Designing a small protein binder for a DUF3783 domain

The chemical problem at this site is that hydrophobic side chains lie among acidic and basic ones, across helices, strands and loops. A binder has to cover nonpolar surface without stranding charges away from water. The target is a DUF3783 domain-containing protein from Eubacteriales, possibly a single domain of it, and the binder is a 92-residue minibinder. All structures and binding outcomes here are computed, and none has been measured.

Target sequence: MKARIVTKIPERVLLFAIDKTVQEKLNGILQKLDIQSHTVINRELGQDVGYLAGFHGFQEKPMSDVVPPASEGVLCMCGMSSQRIDCFIKTLKEYQIDIPIKATVTATNQKWSFGALVEELNREHEAILKQQNSR

Starting binder, the first running best: QLSPAEVYRRLSPEDRARLDRFLREARAAKDPAEFRAAYIRNILRSPRLRALRRALFRAAGHPAFDFGPSSTLGGVPPSEVLQMFEDFVRRQ

The two are predicted to dock like this:
């Protein structure tokens, strides 16, 4: 039987608008679970989600200054199995870490710009909060 | 985890009526905001319909989370979500 070298996509979380205190707690958990993190900066908002996630088939685009969207804290999980995501979410709850918006990179959204993903996630979050507050 | 069919078989008549209402409202939605309103009103307010959504997303290869009533679609387009529910219900 031949040994095969398999290129692995690393487990990674993309972070945006995460409070500094929350970030510090989160870093400890990510290190313990061996999950990479990347805090997305404003000039990266035009990049494809798949590029920031480290997926094959995505090219870096020119960076540009953009006005960041108003946003709650966002955590986007990339390259993680359902079991690993469940483990991560359980650990966040155990440590009482509250991140308002959690999502995953999918076959569909990996092709979006990260800024577009953040805007859509915040629209969904706002709509849900509005529903919770209505009579 | 339960399959979509197993979750569907356990739905109450009230949940089935709510699912039918979701499909009608989602088909009539003019834009994503109307779709989201229909989704939140009908699917997210029912624990069993959230379980159905979770099972359907998993079966379609999408991330399948239930963060409670605050769960987002995670960037899955409204048309894809609607197709997923329609195709499943049609086969029941």
């Amino acid at each position: 039987m031949k040994a095969r070298i398999v290129t692995k996509i690393p487990e990674r979380v993309l972070l945006f608008a995460i409070d500094k205190t929350v970030q510090e707690k989160l870093n400890g958990i990510l290190q313990k679970l061996d999950i990479q993190s990347h805090t997305v900066i404003n000039r990266e908002l035009g990049q494809d989600v798949g590029y920031l996630a480290g997926f094959h088939g995505f090219q870096e685009k020119p960076m540009s200054d953009v006005v960041p969207p108003a946003s709650e804290g966002v955590l986007c999980m990339c390259g993680m199995s359902s079991q690993r995501i469940d483990c991560f979410i359980k650990t966040l709850k155990e440590y009482q870490i509250d991140i308002p918006i959690k999502a995953t990179v999918t076959a569909t959204n990996q092709k979006w710009s990260f800024g577009a993903l953040v805007e859509e996630l915040n629209r969904e979050h706002e709509a849900i909060l509005k529903q919770q507050n209505s009579r | 985890q339960l399959s979509p069919a197993e979750v569907y078989r356990r739905l109450s008549p009230e949940d089935r009526a709510r699912l039918d209402r979701f499909l009608r409202e989602a088909r009539a939605a003019k834009d994503p905001a109307e779709f989201r309103a229909a989704y939140i009103r009908n699917i997210l307010r029912s624990p069993r319909l959230r379980a159905l959504r979770r099972a359907l997303f998993r079966a379609a290869g999408h991330p399948a989370f239930d963060f409670g009533p605050s769960s987002t679609l995670g960037g899955v387009p409204p048309s894809e979500v609607l197709q997923m529910f329609e195709d499943f219900v049609r086969r029941q």

1. The first mutant is I40F. In the binder's third helix, Ile40 rests against target Ala127, Ile128 and Gln131. The change is expected to hurt. No reliable bound arrangement emerges, so the aromatic ring may be too bulky for this helical surface.

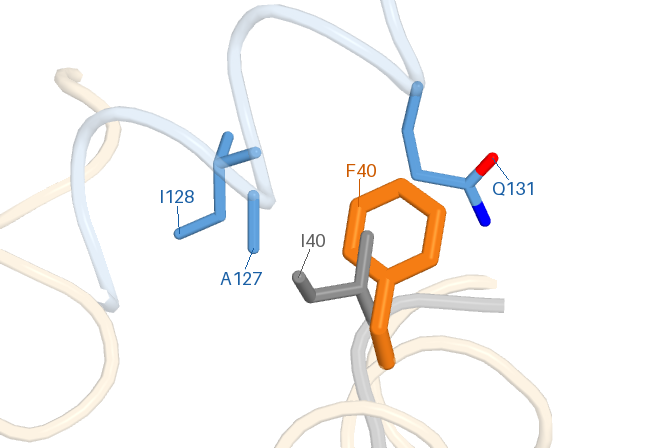
I40F beside target Ala127, Ile128 and Gln131, with the old side chain gray, the new one orange and target residues blue. Dashes in these pictures mark polar contacts in a single prediction; the discussion ignores those that don't recur across predictions.

2. R36Q alters the same helix, where Arg36 forms a salt bridge with target Glu120 and lies against Arg123 and Glu124. The predicted effect is strongly negative. The binder's placement becomes uncertain, plausibly because neutral glutamine cannot replace the ion pair.

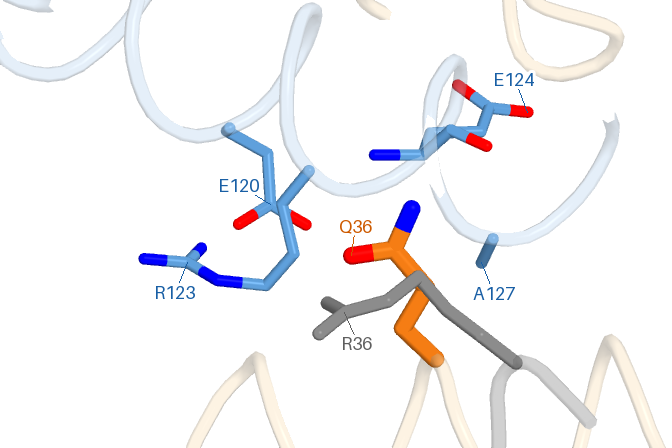
R36Q with target Glu120, Arg123, Glu124 and Ala127.

3. P77Q replaces a binder loop proline that touches target Thr108. This is predicted to be tolerated, with little difference, and the running best stands. Gln77 keeps that contact and also reaches target Trp112, so an added contact need not bring a gain.

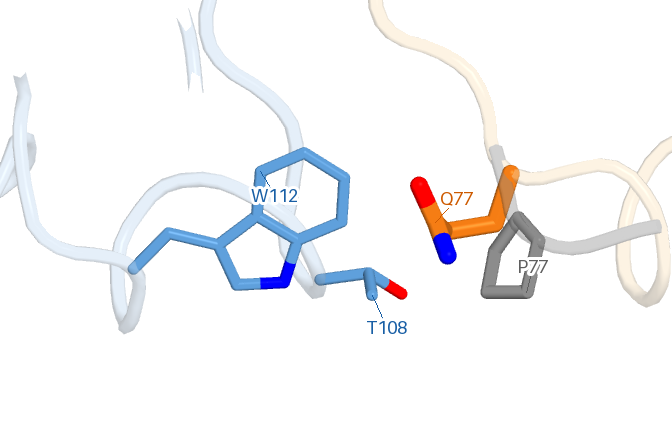
P77Q with target Thr108 and Trp112.

4. G74K adds a side chain to a loop glycine that grazes target Ala103, Thr104, Leu121 and Glu124. It is predicted to be very damaging. The complex cannot be modelled with confidence; the loop probably lacks room for lysine or needs a backbone shape that suits glycine.

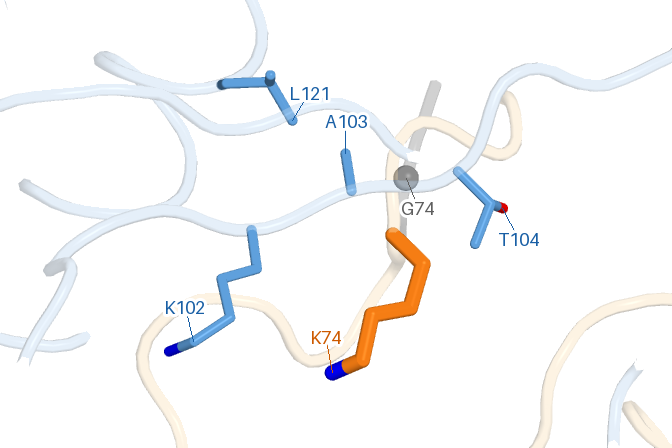
G74K with target Lys102, Ala103, Thr104 and Leu121.

5. In L73F, the outgoing loop leucine touches target Glu124 and hydrogen-bonds to it through the backbone. The predicted effect is neutral, and the change is not kept. Phe73 still lies against Glu124, though without the hydrogen bond, suggesting some latitude among hydrophobic side chains.

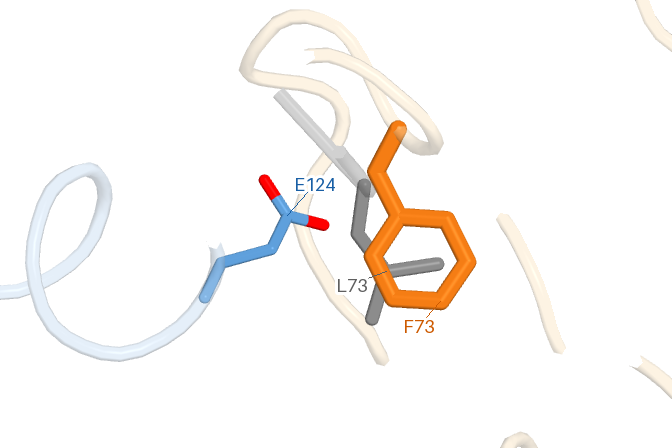
L73F with target Glu124.

6. F67D puts an acid in the binder loop, where Phe67 only brushes Lys102 of a target strand. It is expected to help greatly and becomes the running best. Asp67 forms a salt bridge with Lys102, likely a better match for the lysine than a scarcely engaged ring. Elsewhere, binder Arg58 now meets target Ser82, binder Thr72 meets target Leu121, and the backbone of binder Pro63 hydrogen-bonds to target Thr104.

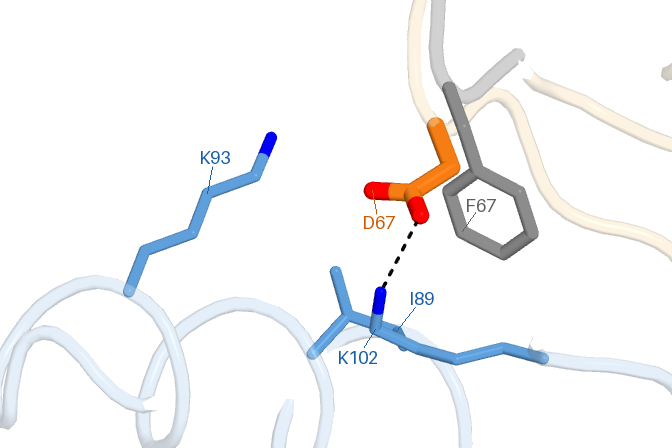
F67D with target Ile89, Lys93 and Lys102.

7. R45D reverses the charge of a loop arginine that, in the running best, skims target Gln131. The predicted effect is strongly negative. Asp45 does form a salt bridge with target Arg135, but the backbone hydrogen bonds of binder Pro63 and Gly74 to target Thr104 and Asn109, respectively, give way to others. Perhaps the ion pair cannot pay for this rearrangement.

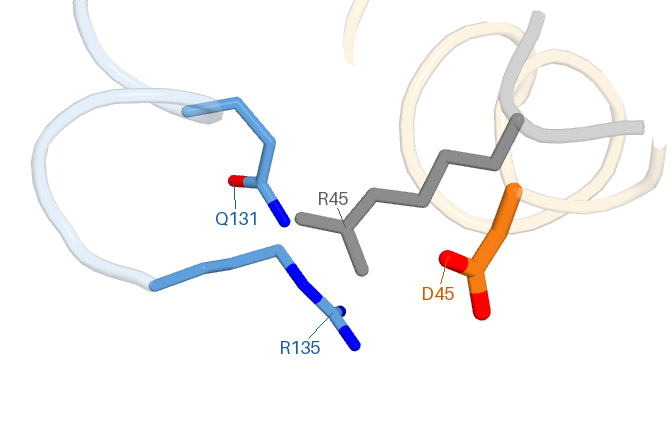
R45D with target Gln131 and Arg135.

8. S71P substitutes a loop serine in faint contact with target Ile128. This mutant is expected to hurt badly. Pro71 sits more closely against Ile128, but the binder shifts: its Phe65 leaves target Ile85, and its Arg58 no longer rests on target Ser82. Proline's constrained backbone may force the loop into a less suitable shape.

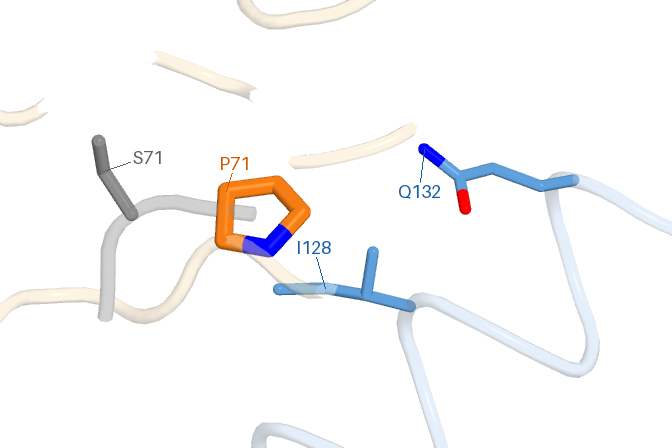
S71P with target Ile128 and Gln132.

9. D67G removes the loop carboxylate paired with target Lys102. The change is predicted to be highly damaging. Gly67 makes no lasting contact with the target, which suggests that the earlier gain came from aspartate itself and not simply from losing phenylalanine.

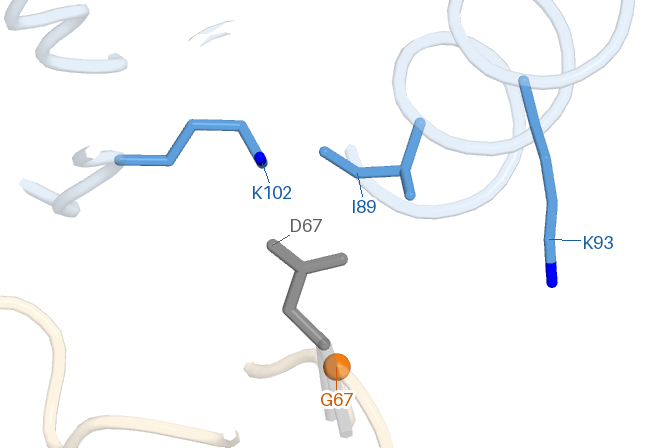
D67G with target Ile89, Lys93 and Lys102.

10. S71W returns to the loop serine at the fringe of target Ile128. A large negative effect is predicted. Trp71 hardly engages Ile128, while the binder shifts and its Pro63 loses the hydrogen bond to target Thr104. The bulky ring may disturb the loop while offering little in return.

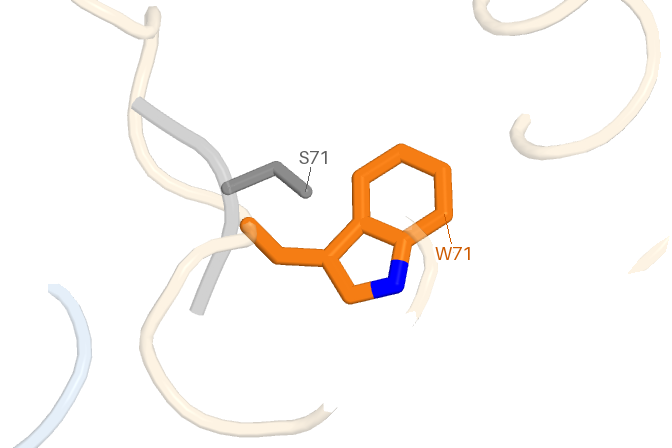
S71W, with no target residue near enough to draw.

11. R58Y lies in the binder's fourth helix, where Arg58 hydrogen-bonds to target Ser82 and forms a salt bridge with Asp86. It is expected to hurt. Tyr58 touches both residues and makes a backbone hydrogen bond to Ser82, so the missing charge pair is the likely cost.

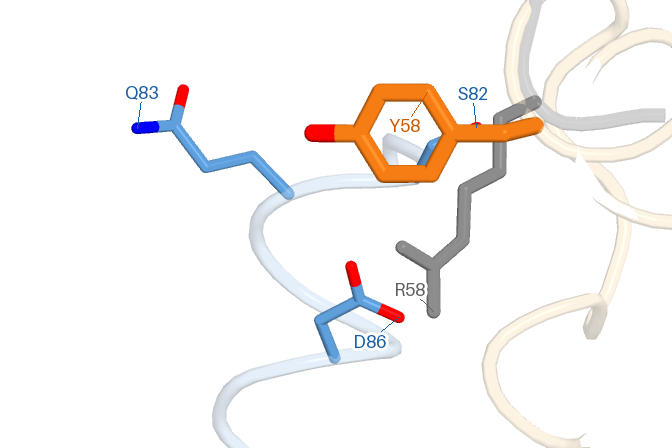
R58Y with target Ser82, Gln83 and Asp86, the old binder laid onto the new pose.

12. L73K replaces the loop leucine whose backbone hydrogen-bonds to target Glu124. The predicted effect is severely negative. No dependable bound structure results. Since phenylalanine is tolerated here, the position probably needs hydrophobic character, despite the acid nearby.

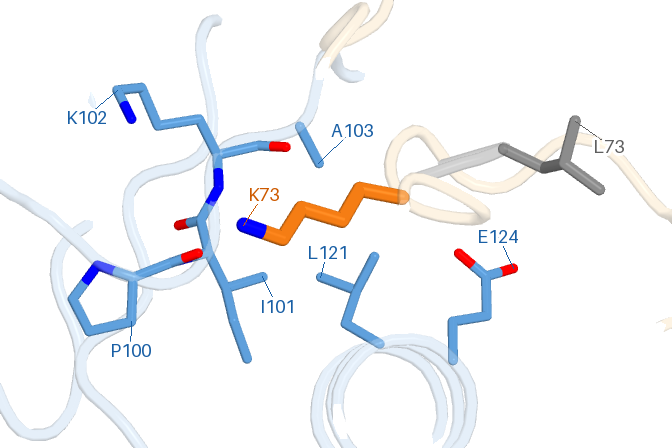
L73K laid onto the earlier design's pose, with target Pro100, Ile101, Lys102, Ala103, Leu121 and Glu124.

13. R36E reverses the charge on the helical arginine that pairs with target Glu120, touches Glu124 and sits near the like charge of Arg123. This is predicted to be very damaging. As with glutamine, the binding geometry is unresolved. Both results suggest that the neighboring acids call for a positive charge, whatever repulsion Arg123 adds.

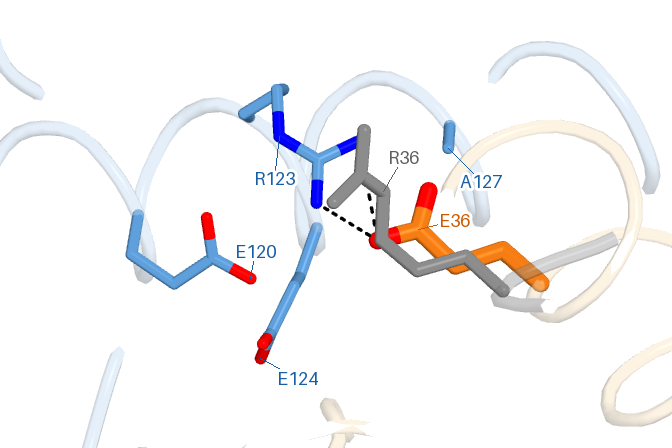
R36E with target Glu120, Arg123, Glu124 and Ala127.

14. I40L swaps in an isomer of the helical isoleucine that covers target Ala127, Ile128 and Gln131. It is expected to hurt considerably. Leu40 keeps Ala127 and Ile128 but loses Gln131. Taken with phenylalanine, this implies that shape matters here beyond hydrophobicity.

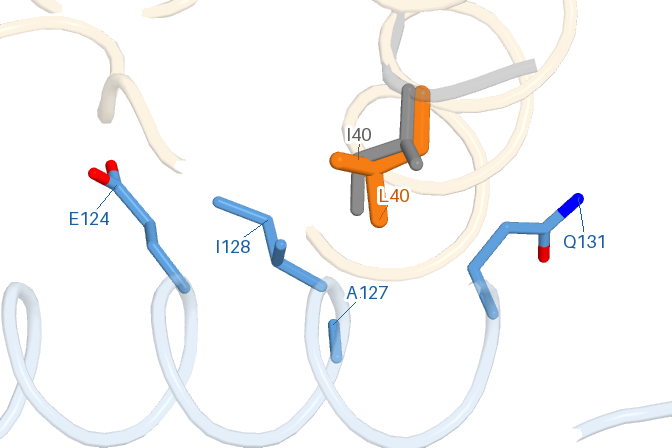
I40L with target Glu124, Ala127, Ile128 and Gln131.

15. S71I again changes the loop serine that grazes target Ile128. The mutant is predicted to be advantageous and becomes the running best, retaining Asp67. Ile71 itself scarcely touches Ile128, but new hydrogen bonds join binder Ser70 to target Gln132, and binder Thr72 and the Gly74 backbone to target Glu124. Binder Thr72 and Pro77 release target Leu121 and Thr108, respectively. The benefit seems indirect: a beta-branched side chain may settle the loop in a way that proline and tryptophan do not.

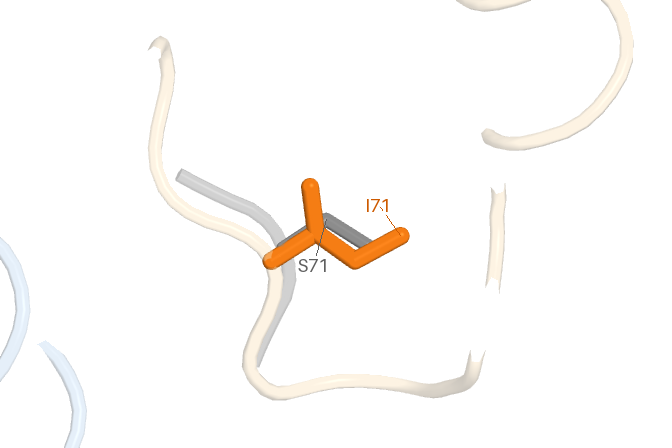
S71I, with no target residue close enough to show.

16. R54Y alters a fourth-helix arginine in marginal contact with target Asp86. The predicted effect is strongly negative. Tyr54 hydrogen-bonds to Asp86, but binder Ser70 and the Gly75 backbone lose hydrogen bonds to target Gln132 and Glu124, respectively. These losses may outweigh the new bond, though the contacts do not explain how they arise.

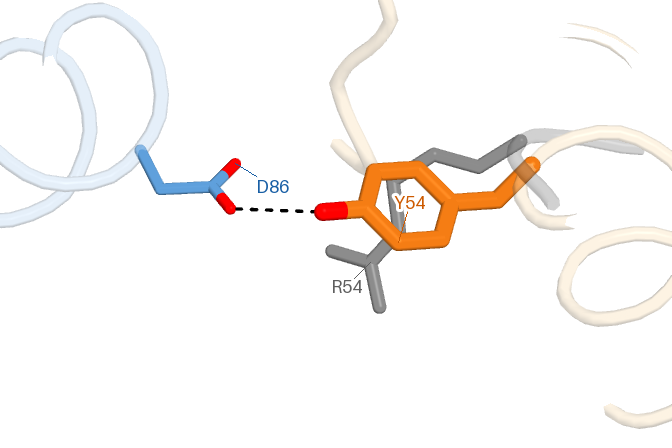
R54Y with target Asp86.

The best design overall is F67D+S71I, which has a confidently modelled interface and is predicted to bind far better than the start.

Final binder: QLSPAEVYRRLSPEDRARLDRFLREARAAKDPAEFRAAYIRNILRSPRLRALRRALFRAAGHPAFDDGPSITLGGVPPSEVLQMFEDFVRRQ

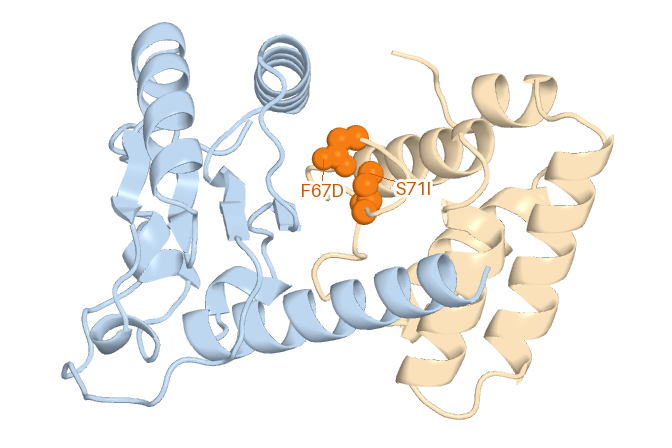
The final complex, with the target pale blue, the binder pale orange and the side chains changed from the start as orange spheres.

The predictions favor matched charges around closely fitted hydrophobic contacts. On the binder, that means Arg36 facing target Glu120, Arg58 facing target Asp86 and Asp67 facing target Lys102. Binder Ile40 suits target Ala127, Ile128 and Gln131. Binder Leu44 also covers Ile128, and binder Phe65 lies against a patch including target Met77, Ile85 and Ile89, though neither was varied. In the loop that hydrogen-bonds to target Glu124, Asn109 and Gln132, the favored binder residues are isoleucine at 71, a hydrophobic residue at 73 and glycine at 74.

The predictions argue against removing those paired charges, reshaping Ile40, putting proline or tryptophan at 71, or putting lysine at 73 or 74. They also favor keeping binder Arg45 and Arg54, whose tested replacements gain a local polar contact but disturb the interface elsewhere.